# Mutating an antibody Fv against a cupin domain protein

The target is a Cupin type-2 domain-containing protein from Anaerolineae: MKESEVMIKTETVRVRIMSLEPRETADWHYHTEVTDDIFCLTGTIMVRMKEPDEAVELTPGKRCRIKPRRTHQLENPDEETATYLLIQGVGKYDFNVAGI

The starting Fv, numbered sequentially along each chain: VH: EVQLQESGPSLVKPSQTLSLTCSVTGDSITSRYWSWIRKFPGNKLEYMGYITHKGNTYYHPSLKSRISITRDTSKNQHYLQLSSVTTEDTATYYCANQPGVYWGEGTLVTVSA VL: DIVLTQSPATLSVTPGDSVSLSCRASQSIVLAIHWYQQKSHESPRLLIKYAYFLESGIPSRFSGSGSGTDFTLSINSVETEDFGMYFCQQRDQKPQTFGGGTKLEIK

The predicted pose of the binder on its target:
């Protein structure tokens, strides 16, 4: 996944526009403090989450919220670039790769 | 719309290289990821590998020493080569887009002395 | 490699029956399971993505369910066009693997 634009970046809040190339699968990961709010802008994004297992398909205008410490992965299941608004906060940002 | 067609020899001798072509119409092969899948006698399916829209490849680990997936963007074709074949490589070979929405008709390849 | 075990191997039914086809994974695949139909002399046809998302153009009598390692494809009121082979595929980890298939046949 690629950062296209940083809109807000403070010590406790990040707002970014992100992209996924066709068929790109991002790493499984979690955040210890921030909540992720993911808003699909273009294309399609598949969000998978663990404990409990959950899958959410985001098309333009749809959103998904992921609480701290919930391991998740984003994937572009389609063959066009997908873009999304990512709001992360409130809390100290970290990125913890899960080992699966 | 998007259509795929496998072509190549239906009979290959042991130790030779199996070579197949997937011809794509209705889209550019640089717009998608393309896969090869084979179906053995007894209905067992094996995912062999894929080529990305940028030309990078992924291969099933059990095939990695023998498999090559390539493309010719000017002909809008992608290719499968499987070297050192044995009778255990007898299967129907399919090309498909990586998500598995579009499939070719499949071509039976028999490996026999 | 993740092993998918489909059961039963063959299921004989009368049109109008409702059926369930099982696919069990050797480890958790976090809903990354697709279902395909393959009729005689045809190519595989994608039915269900990610356990329960119906592919465009697939009749609503098809549905998917399950979580963890146990997944089900359901057909509500089987039609004559539904007879054939059904395969599950996991796409959570490479190599992507398929189940052994279930043959749905007329009784």
């Amino acid at each position: 996944m690629k950062e296209s634009e940083v809109m807000i970046k403070t010590e406790t809040v990040r707002v970014r526009i992100m992209s996924l190339e066709p068929r790109e699968t991002a790493d499984w990961h979690y955040h210890t403090e921030v909540t992720d709010d993911i808003f699909c802008l273009t294309g399609t994004i598949m969000v998978r989450m663990k404990e409990p297992d959950e899958a959410v398909e985001l098309t333009p205008g749809k959103r998904c919220r992921i609480k701290p410490r919930r391991t998740h992965q984003l994937e572009n299941p389609d063959e066009e670039t997908a873009t999304y608004l990512l709001i992360q906060g409130v809390g100290k940002y970290d990125f913890n790769v899960a080992g699966i | 719309e998007v259509q795929l067609q496998e072509s190549g020899p239906s009979l290959v001798k042991p130790s030779q290289t199996l070579s197949l072509t997937c011809s794509v119409t209705g889209d550019s092969i640089t717009s998608r990821y393309w896969s090869w899948i084979r179906k053995f006698p007894g209905n067992k399916l094996e995912y062999m590998g894929y080529i990305t829209h940028k030309g990078n490849t992924y291969y099933h680990p059990s095939l990695k020493s023998r498999i090559s997936i390539t493309r010719d963007t000017s002909k809008n074709q992608h290719y499968l080569q499987l070297s050192s074949v044995t009778t255990e490589d007898t299967a129907t070979y399919y090309c498909a887009n990586q998500p598995g929405v579009y499939w070719g008709e499949g071509t039976l390849v028999t490996v026999s002395a | 490699d993740i092993v998918l075990t489909q059961s039963p191997a063959t299921l004989s039914v009368t049109p109008g029956d409702s059926v369930s086809l099982s696919c069990r994974a050797s480890q958790s695949i976090v809903l990354a399971i697709h279902w395909y139909q393959q009729k005689s002399h045809e190519s595989p046809r994608l039915l269900i993505k990610y356990a329960y998302f119906l592919e465009s153009g697939i009749p609503s009598r098809f549905s998917g369910s399950g979580s963890g390692t146990d997944f089900t494809l359901s057909i509500n009121s089987v039609e004559t066009e539904d007879f054939g082979m059904y395969f599950c595929q996991q796409r959570d980890q490479k190599p992507q693997t398929f189940g052994g298939g279930t043959k749905l046949e007329i009784k």

All structures here are predicted, and every binding outcome is computed from them rather than measured.

## Light-chain D92E

Say we put light-chain D92E into the binder. Is the prediction a gain, a loss or no real change in binding?

Result: A predicted gain. In CDR-L3, D92 forms a salt bridge with target R48. Glutamate keeps that bridge and adds a hydrogen bond to target W28, probably because its extra methylene brings both partners within reach. This candidate becomes the baseline.

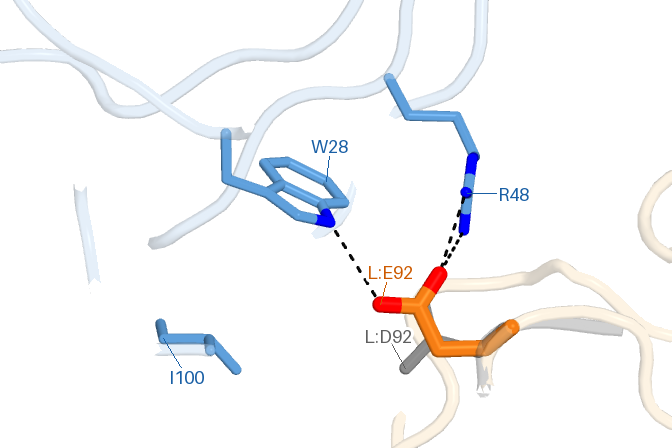
Light-chain D92E beside target W28, R48 and I100, with the old side chain gray, the new one orange and target residues blue. Each close-up shows one of several predicted models, with close polar atoms joined by dashes; the text goes by what most predictions agree on, which may be fewer bonds.

## Heavy-chain S31K + Y33Q

Assume heavy-chain S31K + Y33Q are introduced. Is binding predicted to drop?

Result: No, it is predicted to rise. Both mutations lie in CDR-H1. Position 31 only grazes target E79, whether serine or lysine. Like the tyrosine, Q33 hydrogen-bonds to the backbone of target P22, rests against target R23 and bonds through its own backbone to target E79. It gives up the ring's packing on P22, which heavy-chain H53 now touches. This candidate cannot separate the effects of the mutations, and both join the baseline.

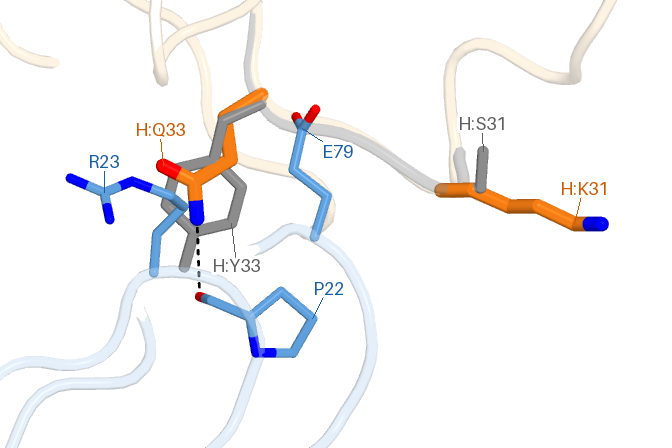
Heavy-chain S31K + Y33Q with target P22, R23 and E79.

## Heavy-chain K54R + P99E

Is heavy-chain K54R + P99E positive, negative or null for predicted affinity?

Result: Strongly negative, most likely. The candidate cannot be placed on the target with confidence. In the baseline, K54 of CDR-H2 just brushes target E21, while P99 of CDR-H3 lies against target R23 and E79. Glutamate would remove proline's rigidity and put a negative charge near E79, though either mutation could be responsible. Neither is kept.

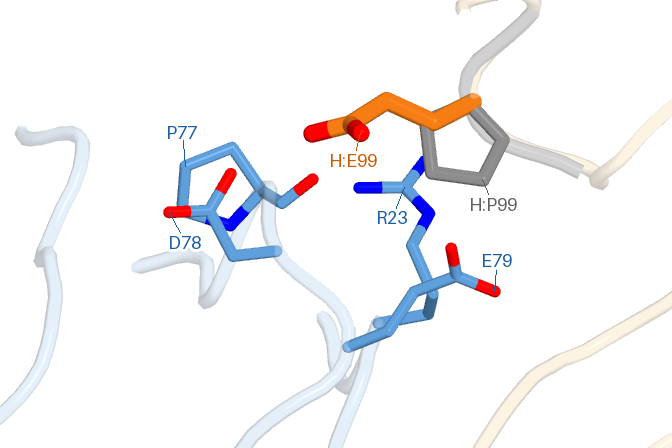
Heavy-chain P99E laid onto the baseline's pose, with target R23, P77, D78 and E79.

## Light-chain L31M

If the light-chain L31M variant were built, would it be expected to beat the baseline at binding the target?

Result: Probably not; it is predicted to fall short. Leucine and methionine at this CDR-L1 position both lie against target D53, E54 and A55, so the contacts do not explain the loss. The more flexible methionine may simply fit less snugly. Leucine stays.

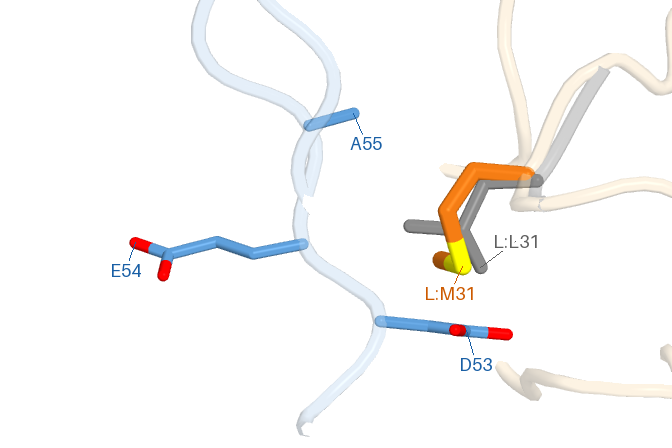
Light-chain L31M with target D53, E54 and A55.

## Light-chain R91Q

Say we introduce light-chain R91Q. Should we expect a gain, a loss or no real change in binding?

Result: A predicted loss. R91 of CDR-L3 sits close to target R23, another positive charge, and glutamine removes that pairing while only skimming target E75. But the heavy chain shifts too: Q33 loses its hydrogen bond to the backbone of target P22, N97 stops packing against target E79, and Q98 bonds to target R23 through its backbone instead of its side chain. The arginine may support neighboring loops despite its charge, and it is retained.

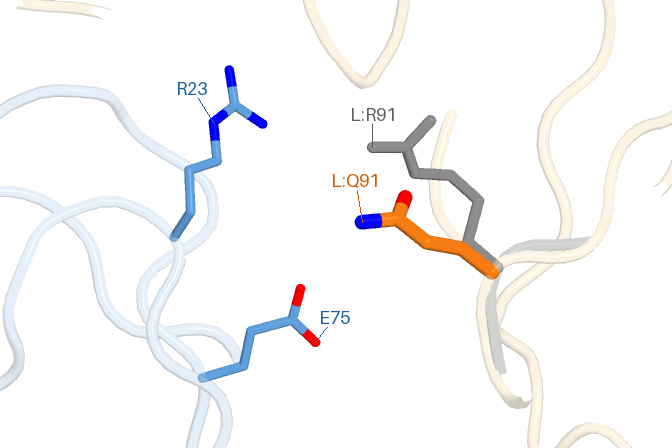
Light-chain R91Q with target R23 and E75.

## Heavy-chain Q98F

Assume heavy-chain Q98F is introduced. Is binding predicted to weaken?

Result: Yes, it is predicted to drop. Q98 in CDR-H3 hydrogen-bonds to target R23, whereas phenylalanine only leans against it. Heavy-chain Q33 also loses its hydrogen bonds to target P22 and E79, suggesting that the bulky ring disturbs the adjacent loop. The baseline is unchanged.

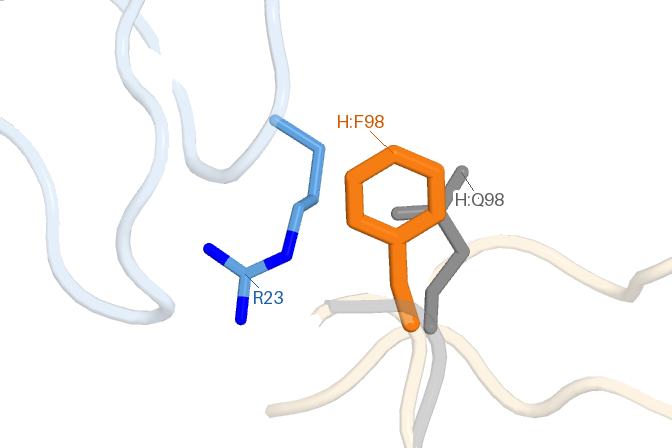
Heavy-chain Q98F with target R23.

## Heavy-chain Q33Y

Rate heavy-chain Q33Y as positive, negative or null for predicted affinity.

Result: Negative, most likely. The restored tyrosine keeps the hydrogen bond to the backbone of target P22 and packs against target P22 and R23. However, its backbone bond to target E79 is missing, and heavy-chain H53 no longer touches P22. Because heavy-chain K31 remains, this comparison isolates position 33 and favors glutamine, perhaps as the less crowded fit. Q33 stays.

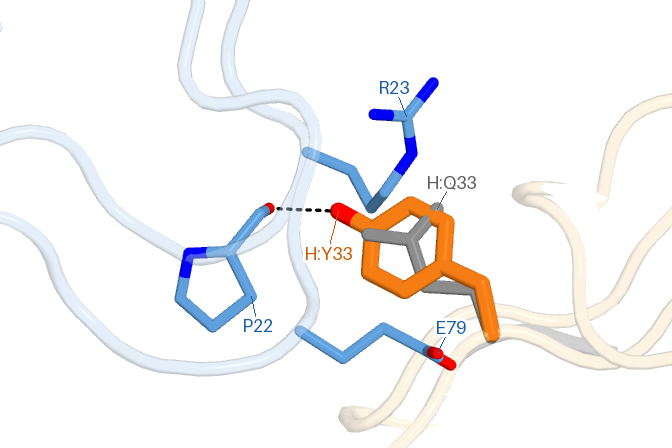
Heavy-chain Q33Y with target P22, R23 and E79.

## Heavy-chain Q98G

Would a heavy-chain Q98G variant be predicted to bind better than the baseline?

Result: Most likely, yes. Glutamine's side-chain hydrogen bond to target R23 gives way to one from the glycine backbone, although heavy-chain Q33 loses its bond to target P22. Set beside the phenylalanine result, this suggests that a lack of bulk lets CDR-H3 settle against R23. G98 joins the baseline.

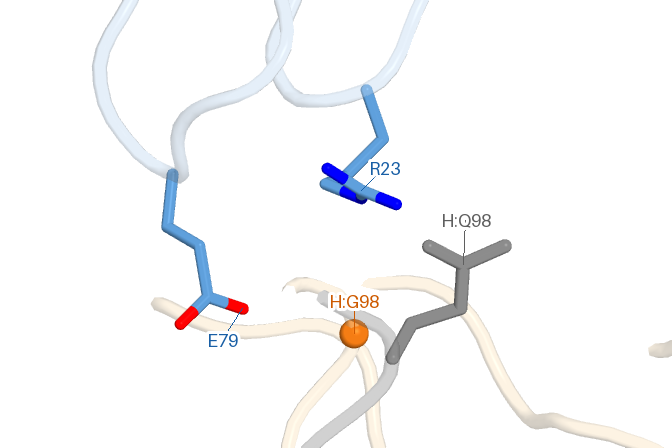
Heavy-chain Q98G with target R23 and E79.

## Light-chain Y50L

Say we build in light-chain Y50L. Is the predicted effect on binding a gain, a loss or no real change?

Result: A large predicted loss. Y50 in CDR-L2 spreads across target M46, R48, E75 and P77 and hydrogen-bonds to E75. With leucine, no reliable binding arrangement emerges. Leucine has neither the broad ring nor the hydroxyl, and either may be needed on this partly polar surface. Tyrosine stays.

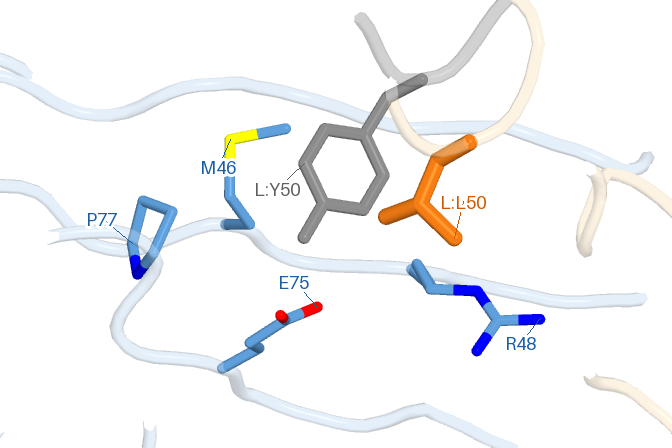
Light-chain Y50L with target M46, R48, E75 and P77.

## Heavy-chain R32M

Suppose heavy-chain R32M is introduced. Is binding predicted to drop?

Result: Yes, it is predicted to drop sharply. R32 in CDR-H1 both packs against target E79 and forms a salt bridge with it. Methionine preserves only the packing, and heavy-chain G98 loses its backbone bond to target R23. A long side chain is apparently not enough without the positive charge, so arginine is kept.

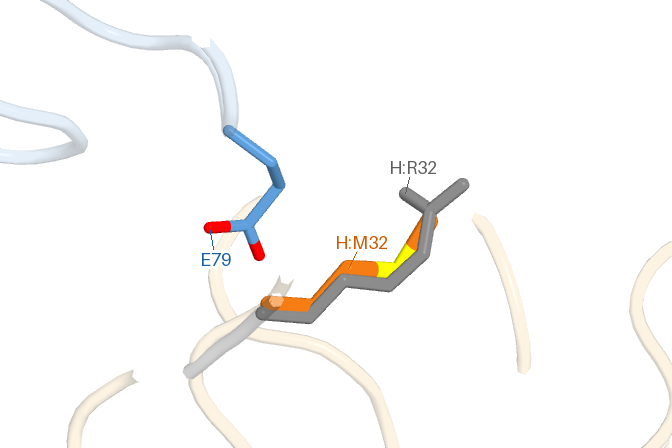
Heavy-chain R32M with target E79.

## Light-chain V30A + A32H

How does light-chain V30A + A32H rate for predicted affinity: positive, negative or null?

Result: Strongly negative, most likely. The modelled complex is too uncertain to read. In the baseline's CDR-L1, V30 nestles against target W28, K50 and I100 and bonds through its backbone to target R48, which light-chain A32 lightly touches. Alanine could leave a gap and histidine could crowd R48, but their effects cannot be separated. Both are discarded.

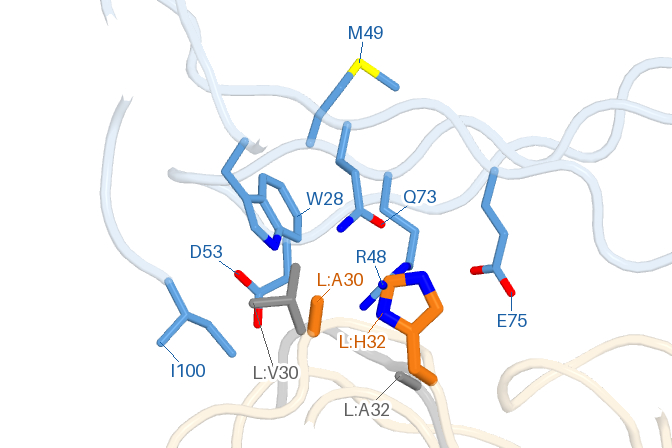
Light-chain V30A + A32H laid onto the baseline's pose, with target W28, R48, M49, D53, Q73, E75 and I100.

## Light-chain V30Q

If light-chain V30Q were made, would it be expected to outdo the baseline?

Result: Probably not; its predicted binding is weaker. Glutamine touches target W28, R48, D53 and I100 and hydrogen-bonds to R48 and the backbone of target M49, but drops valine's contact with target K50 and its backbone bond to R48. Light-chain Y52 and S67 gain bonds to target A55 and D53, respectively. Meanwhile, light-chain I29 and G68 lose their backbone bonds to R48 and D53, and light-chain Y50 comes off R48. The new contacts seem not to repay this rearrangement, and valine stays.

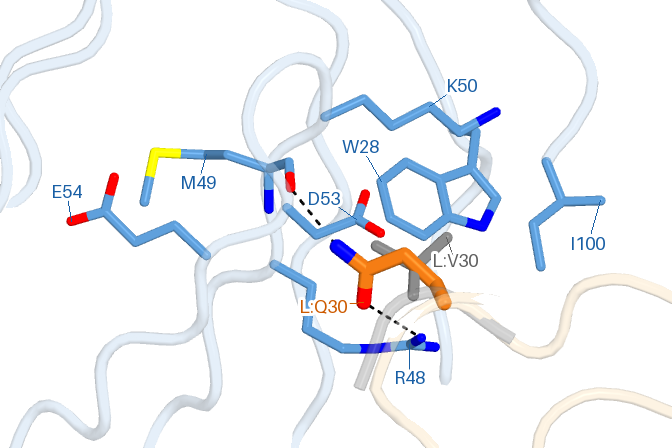
Light-chain V30Q with target W28, R48, M49, K50, D53, E54 and I100.

## Light-chain V30T

Say we introduce light-chain V30T. Is a gain, a loss or no real change in binding predicted?

Result: A predicted loss. Threonine has nearly valine's shape and keeps the packing against target W28 and K50 and the backbone bond to target R48. It loses touch with target I100, which probably suits a methyl group better than a hydroxyl. The baseline keeps valine.

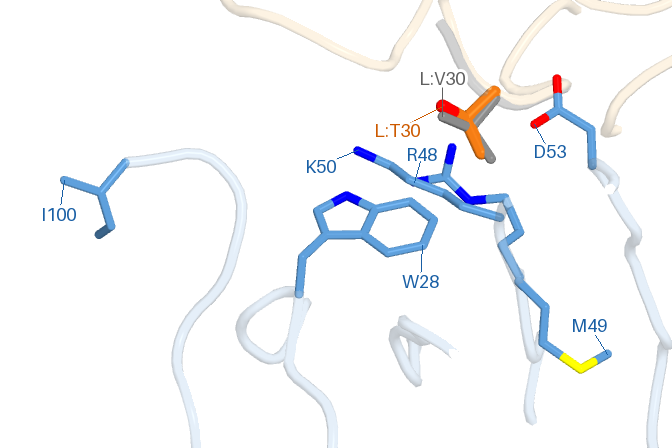
Light-chain V30T with target W28, R48, M49, K50, D53 and I100.

## Light-chain L31G

Assume light-chain L31G is introduced. Is binding predicted to fall?

Result: Yes, it is predicted to fall. Leucine covers target D53, E54 and A55, while glycine makes no lasting contact. Light-chain Y52 now touches A55, but light-chain I29 and G68 lose their backbone bonds to target R48 and D53, and light-chain Y50 loses its packing against R48. Leucine probably steadies CDR-L1 as well as covering the target, and it remains.

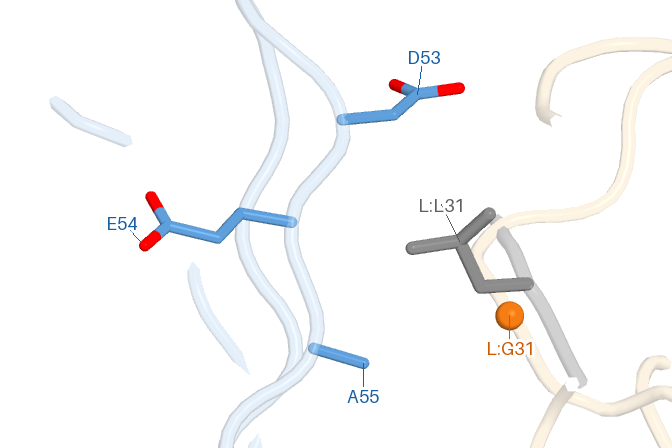
Light-chain L31G with target D53, E54 and A55.

## Heavy-chain R32Q + G98Y

Rate heavy-chain R32Q + G98Y as positive, negative or null for predicted affinity.

Result: Strongly negative, most likely. No dependable pose is found. Glutamine cannot form R32's salt bridge with target E79, and tyrosine adds a ring where G98's backbone meets target R23. Both changes resemble earlier unfavorable mutations, but this candidate cannot apportion the loss. Neither is carried forward.

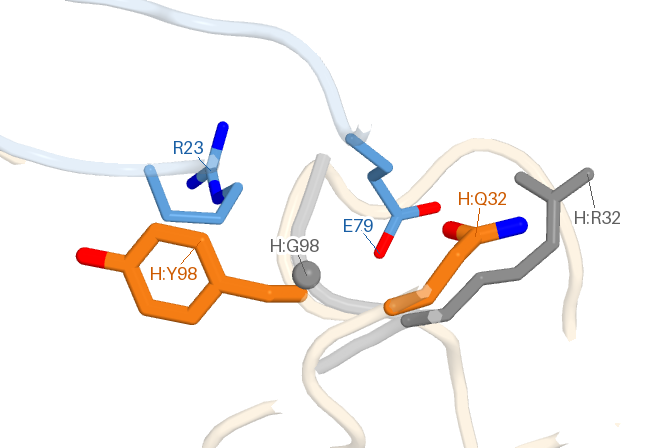
Heavy-chain R32Q + G98Y laid onto the baseline's pose, with target R23 and E79.

## Heavy-chain Q33L

Would the heavy-chain Q33L variant be expected to beat the baseline at binding the target?

Result: Probably not; it is predicted to trail. Like glutamine, leucine rests against target R23 and bonds through its backbone to target E79. The difference appears nearby, where heavy-chain G98 loses its bond to R23. A slim, polar side chain may accommodate that arginine better than leucine or tyrosine does. Glutamine is retained.

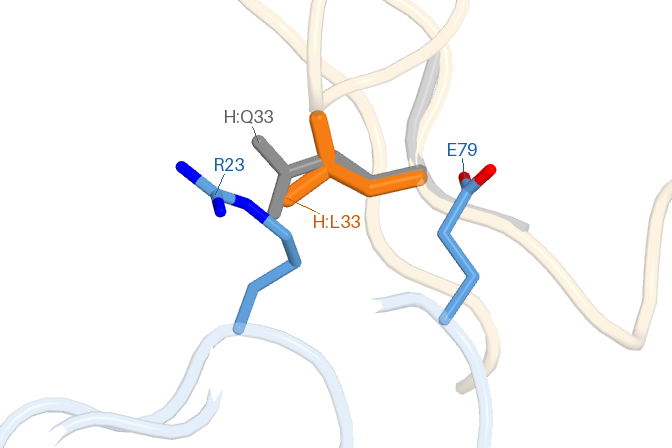
Heavy-chain Q33L with target R23 and E79.

## Light-chain V30L

Say we put in light-chain V30L. Does predicted binding show a gain, a loss or no real change?

Result: A large predicted loss. Of valine's contacts with target W28, R48, K50 and I100, leucine keeps only W28. Light-chain I29 loses its backbone bond to R48, and even heavy-chain Q33 and G98 lose hold of target R23. The larger side chain, branched farther from the backbone, may push the whole Fv out of position. Valine stays.

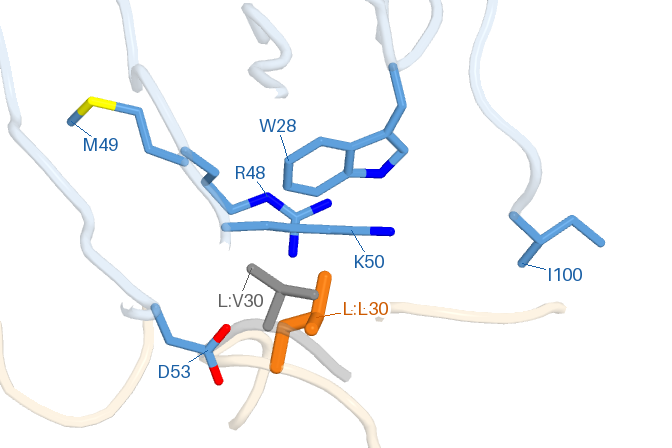
Light-chain V30L with target W28, R48, M49, K50, D53 and I100.

## Light-chain V30K + R91S

Assume light-chain V30K + R91S are introduced. Is binding predicted to drop?

Result: Yes, a steep drop is predicted. The candidate has no trustworthy placement on the target. Lysine would put a long, positive side chain into valine's snug site beside target R48 and K50, while serine removes the arginine near target R23. Either could contribute, and the baseline stands.

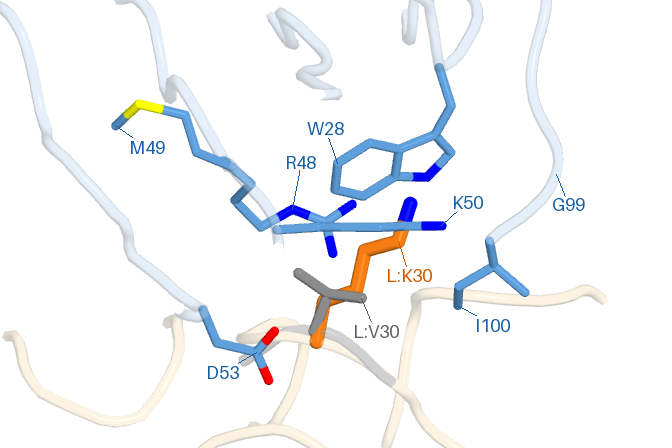
Light-chain V30K laid onto the baseline's pose, with target W28, R48, M49, K50, D53, G99 and I100.

## The resulting design

The best design carries light-chain D92E and heavy-chain S31K + Y33Q + Q98G. It is predicted to bind far better than the starting Fv, with a confidently modelled interface.

Its sequence: VH: EVQLQESGPSLVKPSQTLSLTCSVTGDSITKRQWSWIRKFPGNKLEYMGYITHKGNTYYHPSLKSRISITRDTSKNQHYLQLSSVTTEDTATYYCANGPGVYWGEGTLVTVSA VL: DIVLTQSPATLSVTPGDSVSLSCRASQSIVLAIHWYQQKSHESPRLLIKYAYFLESGIPSRFSGSGSGTDFTLSINSVETEDFGMYFCQQREQKPQTFGGGTKLEIK

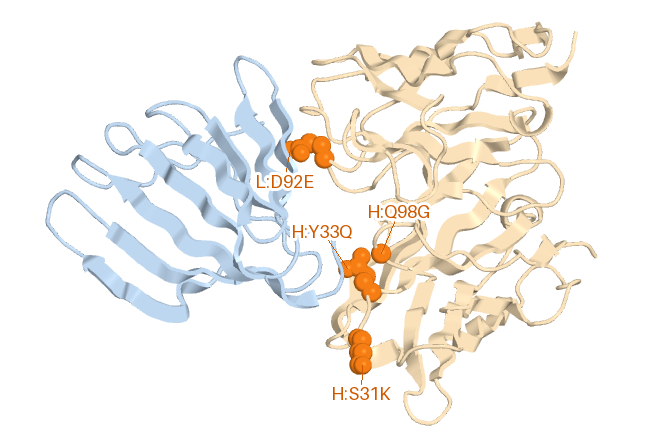
The whole final complex, with the target pale blue, the binder pale orange and side chains that differ from the start as orange spheres.

## What this target wants from a binder

On the heavy chain, the predictions favor a close fit to the target loops bearing R23 and E79. Heavy-chain position 32 needs a positive charge for E79, supplied here by arginine. Position 33 does better with glutamine than with tyrosine or leucine, and position 98 does best with glycine, whose backbone bonds to R23. Heavy-chain H53, K54, N97 and P99 also contact the target, although no candidate tests them singly, and the value of heavy-chain K31 is unresolved.

On the light chain, the predictions favor small, branched, nonpolar valine at position 30, against target W28, K50 and I100, and leucine at position 31, over target D53 to A55. Light-chain position 50 suits tyrosine, which covers target M46 and R48 and bonds to target E75. Light-chain position 92 prefers glutamate, long enough to engage both target R48 and W28. Light-chain R91 fares better than glutamine despite the like charge nearby.

The predictions argue against neutralizing heavy-chain R32, adding a ring at heavy-chain position 98, replacing light-chain Y50 with leucine, or changing the size or polarity of light-chain V30. They also discourage trading away the backbone hydrogen bonds to target R23 and R48, whose loss accompanies several of the weaker candidates, even when new contacts form.